Designing an antibody Fv against a barstar domain-containing protein

The surface covered by the starting antibody lay on a barstar (barnase inhibitor) domain-containing protein. It comprised a helix presenting tryptophan, arginine and leucine, the loop leading into it, and a neighbouring patch of helix and loop.

Target: MTELRVDLRGRRIETMKDFWDALDEPCGLPGWFGRNLDAWSDTIDTRGISEVIDSHDTLVIHVDARGLFAGNGWEARLLAETFDGDVNRLCVHPVA

Starting design: VH: EVQLVESGGGLVQPGGSLRLSCAASGFTLEDNLMNWVRQAPGKGLEWVGQIFSLDGQTTTHYAESVKGRFTISRDDSKNSLYLQMNSLKTEDTAVYYCARLIPDPKDPRAYWGQGTTVTVSS VL: DIVMTQTPLSLSVTPGQPASISCKSSQSIVFNNEFTLLNWVLQKPGQSPQRLIYELSKRDSGVPDRFSGSGSGTDFTLKISRVEAEDVGVYYCMQDLRYPTFGQGTKLEIK

Here is the predicted structure of the unmutated complex.
Amino acid sequence: MTELRVDLRGRRIETMKDFWDALDEPCGLPGWFGRNLDAWSDTIDTRGISEVIDSHDTLVIHVDARGLFAGNGWEARLLAETFDGDVNRLCVHPVA
Amino acid sequence: EVQLVESGGGLVQPGGSLRLSCAASGFTLEDNLMNWVRQAPGKGLEWVGQIFSLDGQTTTHYAESVKGRFTISRDDSKNSLYLQMNSLKTEDTAVYYCARLIPDPKDPRAYWGQGTTVTVSS
Amino acid sequence: DIVMTQTPLSLSVTPGQPASISCKSSQSIVFNNEFTLLNWVLQKPGQSPQRLIYELSKRDSGVPDRFSGSGSGTDFTLKISRVEAEDVGVYYCMQDLRYPTFGQGTKLEIK
Repeated sequence: MTELRVDLRGRRIETMKDFWDALDEPCGLPGWFGRNLDAWSDTIDTRGISEVIDSHDTLVIHVDARGLFAGNGWEARLLAETFDGDVNRLCVHPVA
Repeated sequence: EVQLVESGGGLVQPGGSLRLSCAASGFTLEDNLMNWVRQAPGKGLEWVGQIFSLDGQTTTHYAESVKGRFTISRDDSKNSLYLQMNSLKTEDTAVYYCARLIPDPKDPRAYWGQGTTVTVSS
Repeated sequence: DIVMTQTPLSLSVTPGQPASISCKSSQSIVFNNEFTLLNWVLQKPGQSPQRLIYELSKRDSGVPDRFSGSGSGTDFTLKISRVEAEDVGVYYCMQDLRYPTFGQGTKLEIK
């Protein structure tokens, strides 16, 4: 069982745009990727969009609890809902 | 300084239609997840639906009791929220509120309008 | 859907005495293992709802400190240390983890 690990800790992620920018290369997102939650759900759940993601059994993304992920705003909640917590995981790490 | 003002309520027969409006000032509706909440006479609060725009895409969700009959929309040039209600039933009789319930990161406050009354009766 | 269940549904309190309202969620309402997304909303007679408490225990601006929220797991409590006449109305617990859902409401009256 192979895992795609995307570690974004230390990276400035203040907005959803920053999040999509951060995922472009490590997730092998095509230039036509829609950069929205529906497109993201298609990419990680339905698959058939990213060769990088599809070549792995699971996906885990690591972020710091700052910027977009510092609180419980509506955008962060909606993004978190796209991850099932099993095959696709978003890990928010406390900052010291 | 922040205001939400609902309008468009009234008396309508079962099977009829009505469009509610919510005018916002003091913040931008497009940047927020907005809700409609209703309250039947003598009853509790019931969530009706929501609208938000994220990454250039506008999304709506509805309570099962209104899905397929109600449509939420927003006019960003007027900073106004709408609830189009079709195929109305007597159980849709309620005061309808527009509200910001879920926090924006820059402003954690909740906002409620004054409500507008919809009566569905033959 | 996350079901919110309030008890009692009606409460009659002598002025100056404490009041306590319970709320139970059908499942966890914790976000990021950090935020318990429980709110308490008051609707005074003839008024629109107004939020009193958010994130379990945080008071909104202008809310007196005689109101306090607490809880653990799926069991939550709103306490009013000394009820005043202006506190009459219907109190709702509400979760906003996903689609907001409300408890049935607790009507507080002065006896």

All structures and outcomes came from prediction and comparison of modelled interfaces, and none was measured. Numbering runs sequentially along each chain; binder residues carry VH or VL, and unlabelled residues are the target's. Each trial began from the best design so far, the baseline.

Trial 1 put leucine in place of VH Asn32, methionine in place of VH Asp55 and glutamate in place of VL Phe31. The asparagine had grazed Trp74, the aspartate had hydrogen-bonded to Trp20, and the phenylalanine had covered Asn72, Ala76, Arg77 and Ala80. The changes seemed to diminish predicted affinity greatly. No reliable complex emerged, perhaps because a polar bond and aromatic packing were removed together.

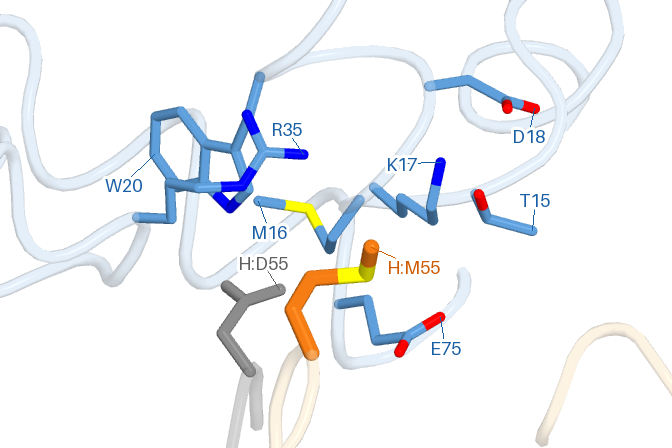
Methionine (orange) in place of VH Asp55 (gray), overlaid on the baseline pose near target Trp20 and Arg35 (blue). Each close-up shows one of several predicted models, with close polar atoms joined by dashes; a bond that most other predictions lack is treated as absent in the text.

Trial 2 put valine in place of VH Phe52, which lay against Trp74 and Leu78, and glycine in place of VH Gln57, which touched Asn36. With these in place, the binder was predicted to underperform the baseline. Valine kept both partners, but contacts with Asn36 disappeared, a plausible cost, as did the backbone hydrogen bond between VH Pro103 and Trp74.

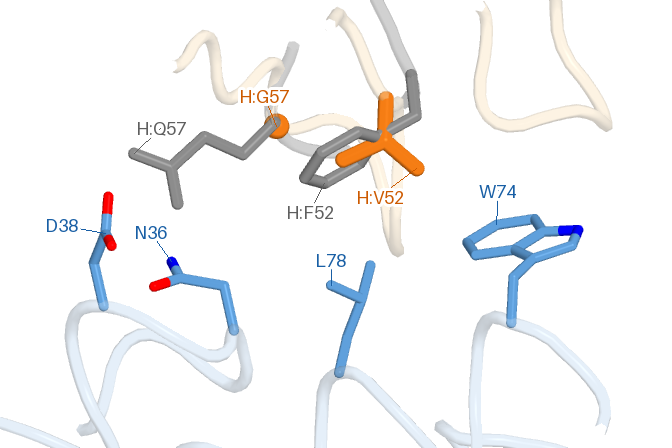
Valine in place of VH Phe52 and glycine in place of VH Gln57, with Asn36, Trp74 and Leu78.

Trial 3 put isoleucine in place of VH Pro103, the backbone partner of Trp74, and tyrosine in place of VH Asp104, which lacked a stable contact. Swapped into the baseline, they impaired predicted binding. Isoleucine met Asn72 without keeping the hydrogen bond, and tyrosine only brushed Trp74. Proline's rigidity may have helped shape this loop.

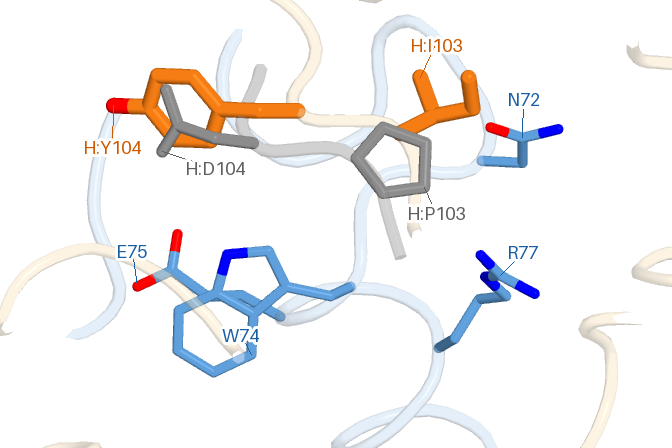
Isoleucine in place of VH Pro103 and tyrosine in place of VH Asp104, with Asn72 and Trp74.

Trial 4 put valine in place of both VH Phe52, on Trp74 and Leu78, and VH Ser53, which skimmed Trp74. Computed affinity was about on par with the baseline, which was retained. VH Val52 touched only Trp74, and the VH Pro103 hydrogen bond was lost, but VH Gln57 reached Asp38, possibly compensating.

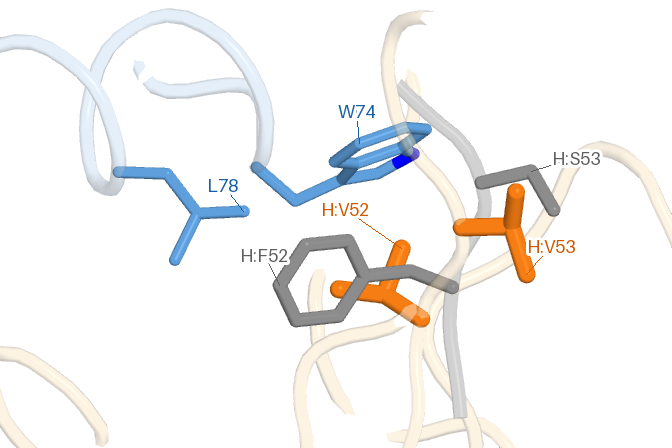
Valines in place of VH Phe52 and VH Ser53, with Trp74 and Leu78.

Trial 5 put leucine in place of VH Phe52 and valine in place of VH Pro103, both partners of Trp74. The pair appeared to weaken predicted affinity sharply. The binder could not be placed with confidence; disturbing two contacts around one tryptophan may have been too much.

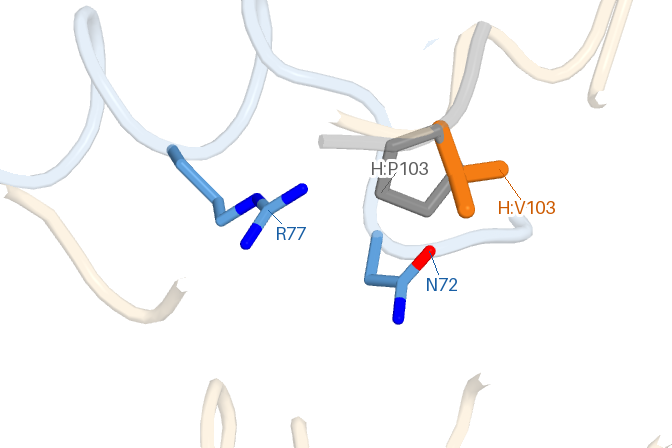
Valine in place of VH Pro103, with Asn72 and Arg77.

Trial 6 put tyrosine in place of VH Asp55, bonded to Trp20, and glutamate in place of VL Asp96, salt-bridged to Arg77. So changed, the binder fell short of the baseline in prediction. Its position was uncertain, though larger side chains might have fitted these polar contacts poorly.

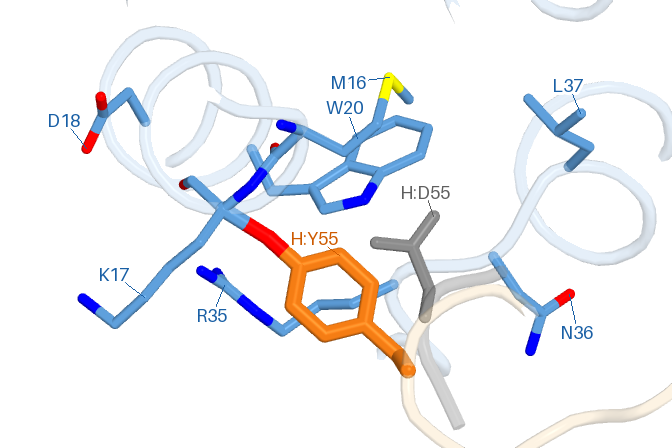
Tyrosine in place of VH Asp55, with Trp20, Arg35 and Asn36.

Trial 7 put leucine in place of VH Asp104, which had no regular partner, and glutamate in place of VL Phe31, which rested on the helix around Arg77. These changes severely impaired modelled binding and left no dependable pose. Both trials with this glutamate had fared badly, suggesting that a charge could not replace the ring, although neither isolated it.

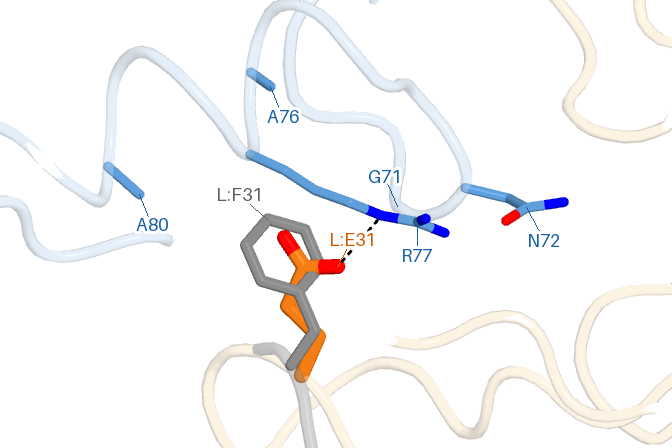
Glutamate in place of VL Phe31, with Asn72, Ala76, Arg77 and Ala80.

Trial 8 put phenylalanine in place of VH Leu33, which pressed on Trp74, and asparagine in place of VL Glu55, which hydrogen-bonded to Asn72. In silico, affinity declined steeply relative to the baseline. Without a trustworthy structure, crowding at Trp74 and loss of the hydrogen bond both remained possible causes.

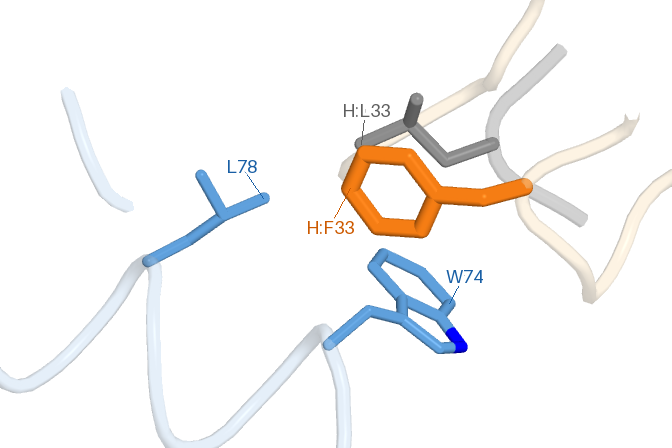
Phenylalanine in place of VH Leu33, with Trp74 and Leu78.

Trial 9 put tyrosine in place of VH Leu33, beside Trp74, and methionine in place of VL Phe35, which covered Gly71 and Asn72. Together they seemed to cut predicted affinity heavily. No settled arrangement emerged, but a ring at VH position 33 again looked suspect.

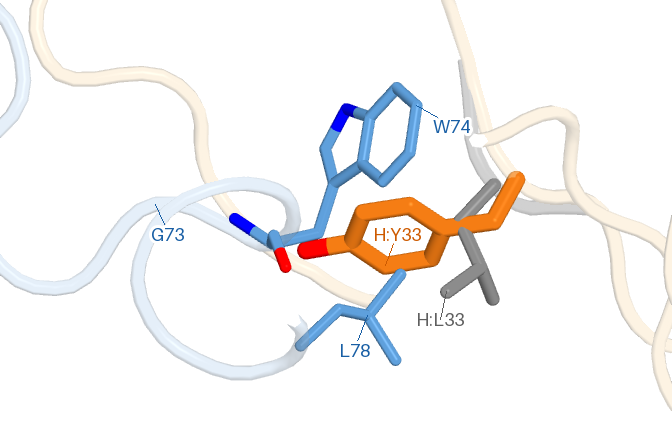
Tyrosine in place of VH Leu33, overlaid on the baseline pose with Gly73, Trp74 and Leu78.

Trial 10 put tyrosine in place of VH Phe52, on Trp74 and Leu78, and glutamine in place of VL Asn32, which scarcely reached Gly71 and Val92. With both, the binder was predicted to outperform the baseline by far, and it became the new baseline. Tyrosine preserved the aromatic contacts, while glutamine settled against Val92. The longer reach or the added hydroxyl could have helped.

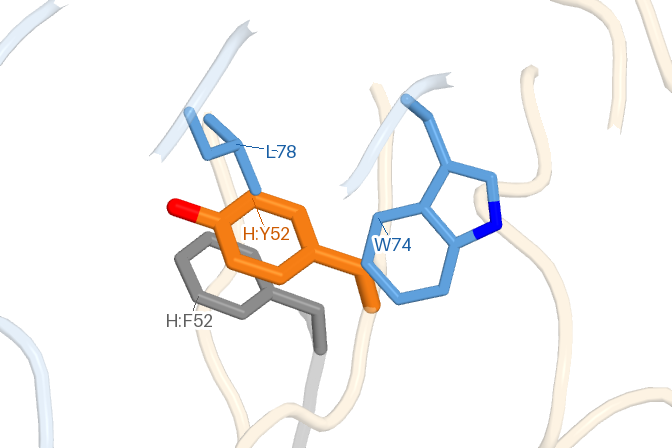
Tyrosine in place of VH Phe52, with Trp74 and Leu78.

Trial 11 put tyrosine in place of VH Leu54 and asparagine in place of both VL Phe35 and VL Arg98. The leucine had nestled among Met16, Leu37, Trp74 and Glu75, the phenylalanine had touched Asn72, and the arginine had paired with Glu81. Introduced into the baseline, the changes greatly impaired predicted binding. No pose was convincing; crowding, reduced packing or the missing charge might each have contributed.

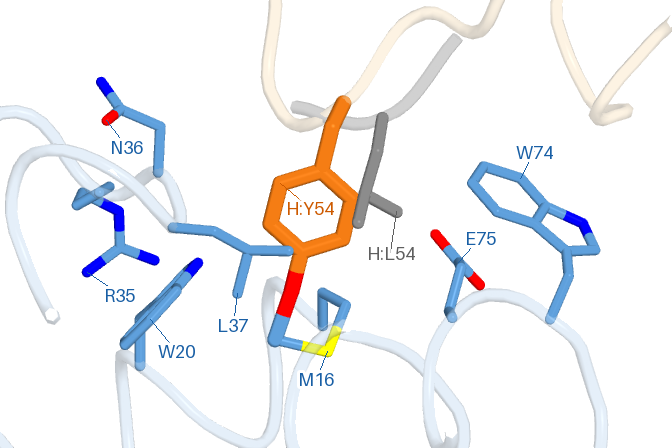
Tyrosine in place of VH Leu54, with Met16, Leu37, Trp74 and Glu75.

Trial 12 put lysine in place of VH Pro105, threonine in place of VL Asn33 and tyrosine in place of VL Phe35. The proline had touched Ala70 and Gly73, the asparagine nothing consistently, and the phenylalanine Asn72. Computed affinity improved over the baseline, and all three were carried forward. Lysine lay against Leu68 and formed a salt bridge with Glu75, tyrosine kept Asn72, threonine stayed unengaged, and VH Pro103 gained Arg77. The charge pairing was a plausible but unisolated cause.

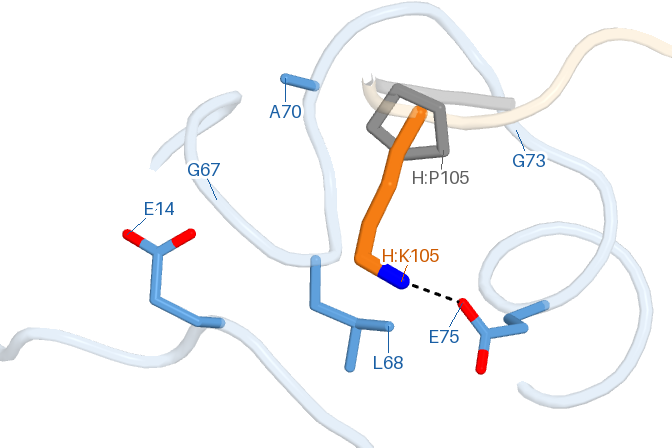
Lysine in place of VH Pro105, with Leu68, Ala70, Gly73 and Glu75.

Trial 13 put tyrosine in place of VH Leu33, still against Trp74. Alone, this change seemed to diminish predicted affinity drastically. The complex was again poorly defined, and the three aromatic variants together suggested too little room for a ring.

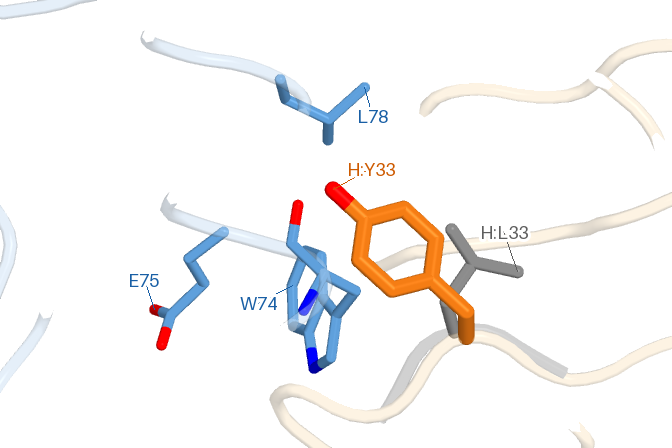
Tyrosine in place of VH Leu33, overlaid on the baseline pose with Trp74, Glu75 and Leu78.

Trial 14 put proline in place of VH Tyr52, which leaned on Trp74 and Leu78. With proline there, the binder was predicted to trail the baseline badly. No reliable contacts could be read, but proline removed both the aromatic ring and a backbone NH, and may have distorted the loop.

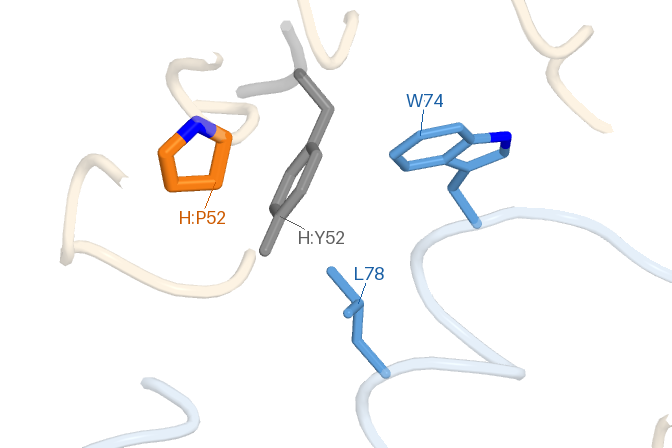
Proline in place of VH Tyr52, with Trp74 and Leu78.

Trial 15 put glutamate in place of VH Ser53, at the edge of Trp74, and serine in place of VH Asp55, which engaged Trp20 and Asn36. Swapped in, they strongly impaired modelled binding. Yet glutamate still grazed Trp74, serine hydrogen-bonded to Trp20 and the Arg35 backbone, and VH Gln57 bonded to Asp38. The contacts did not explain the loss.

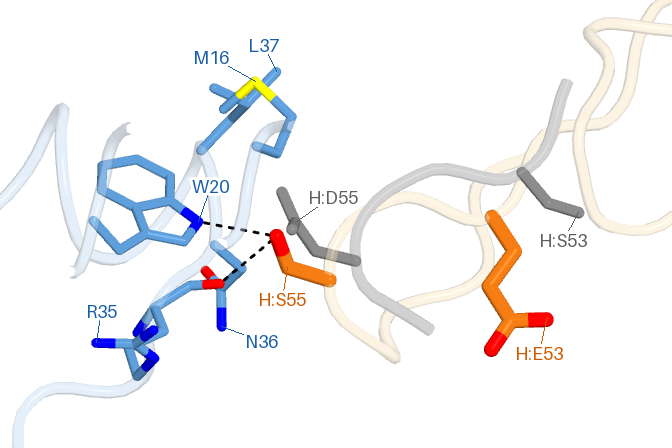
Serine in place of VH Asp55 and glutamate in place of VH Ser53, with Trp20, Arg35 and Asn36.

Trial 16 put valine in place of VL Pro100, which made no lasting contact with the target. In silico, affinity improved over the baseline, and the change was kept. Valine made none either, so any benefit was presumably indirect, perhaps through the loop carrying VL Asp96.

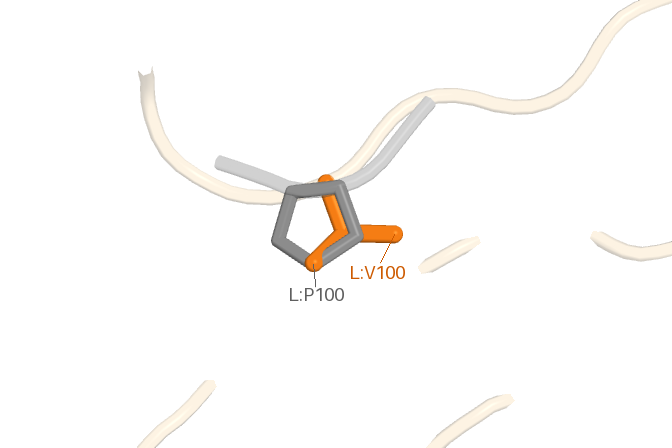
Valine in place of VL Pro100, with no target residue near enough to show.

Trial 17 put proline in place of VH Tyr52, glutamine in place of VH Ile102 and asparagine in place of VH Lys105. The tyrosine had contacted Trp74 and Leu78, the isoleucine Trp74 and Arg77, and the lysine Leu68, Ala70 and Glu75. The combination appeared to lower predicted affinity greatly. The binder shifted: proline touched only Trp74, glutamine made glancing contacts, asparagine bonded to the Gly73 backbone, and VH Leu54 left its hydrophobic partners. Proline alone might have sufficed, given trial 14, though the salt bridge was also gone.

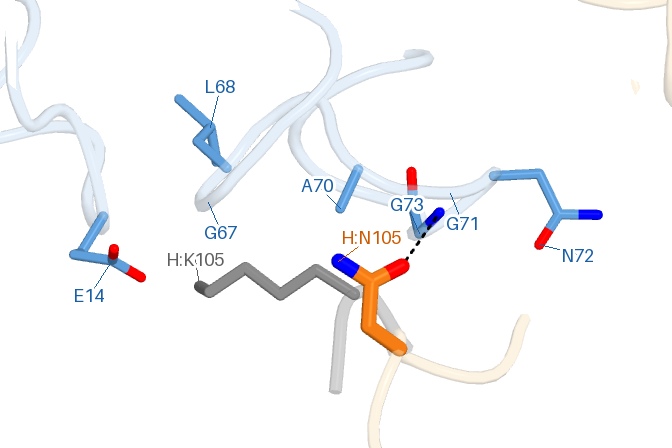
Asparagine in place of VH Lys105, with Leu68, Ala70 and Gly73.

The best design came from trial 16 and was predicted to bind far better than the start, with a confidently modelled interface. It carried VH Tyr52, VH Lys105, VL Gln32, VL Thr33, VL Tyr35 and VL Val100.

Final design: VH: EVQLVESGGGLVQPGGSLRLSCAASGFTLEDNLMNWVRQAPGKGLEWVGQIYSLDGQTTTHYAESVKGRFTISRDDSKNSLYLQMNSLKTEDTAVYYCARLIPDKKDPRAYWGQGTTVTVSS VL: DIVMTQTPLSLSVTPGQPASISCKSSQSIVFQTEYTLLNWVLQKPGQSPQRLIYELSKRDSGVPDRFSGSGSGTDFTLKISRVEAEDVGVYYCMQDLRYVTFGQGTKLEIK

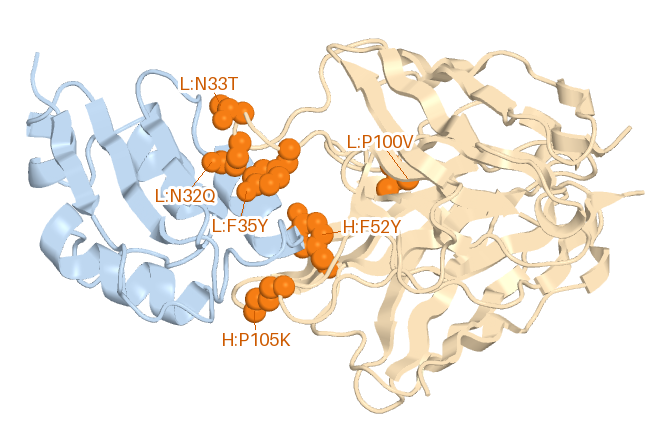
The final complex, with the target pale blue, the binder pale orange and side chains differing from the start as orange spheres.

The predictions favored a hydrophobic collar around Trp74: leucines at VH 33 and 54, isoleucine at VH 102 and preferably tyrosine at VH 52, with VH Pro103 supplying a backbone hydrogen bond. Arg77 was held by aromatic VL Phe31 and acidic VL Asp96, Asn72 by a ring at VL 35 and by VL Glu55, and Trp20 by the short, acidic VH Asp55. At the rim, the favored designs offered VH Lys105 to Glu75 and VL Gln32 to Val92, though neither was tested alone; away from the target, VL Val100 helped by itself. The predictions argued most directly against tyrosine at VH 33 and proline at VH 52 and, less certainly, against glutamate at VL 31 or replacing VH Asp55 or VH Pro103.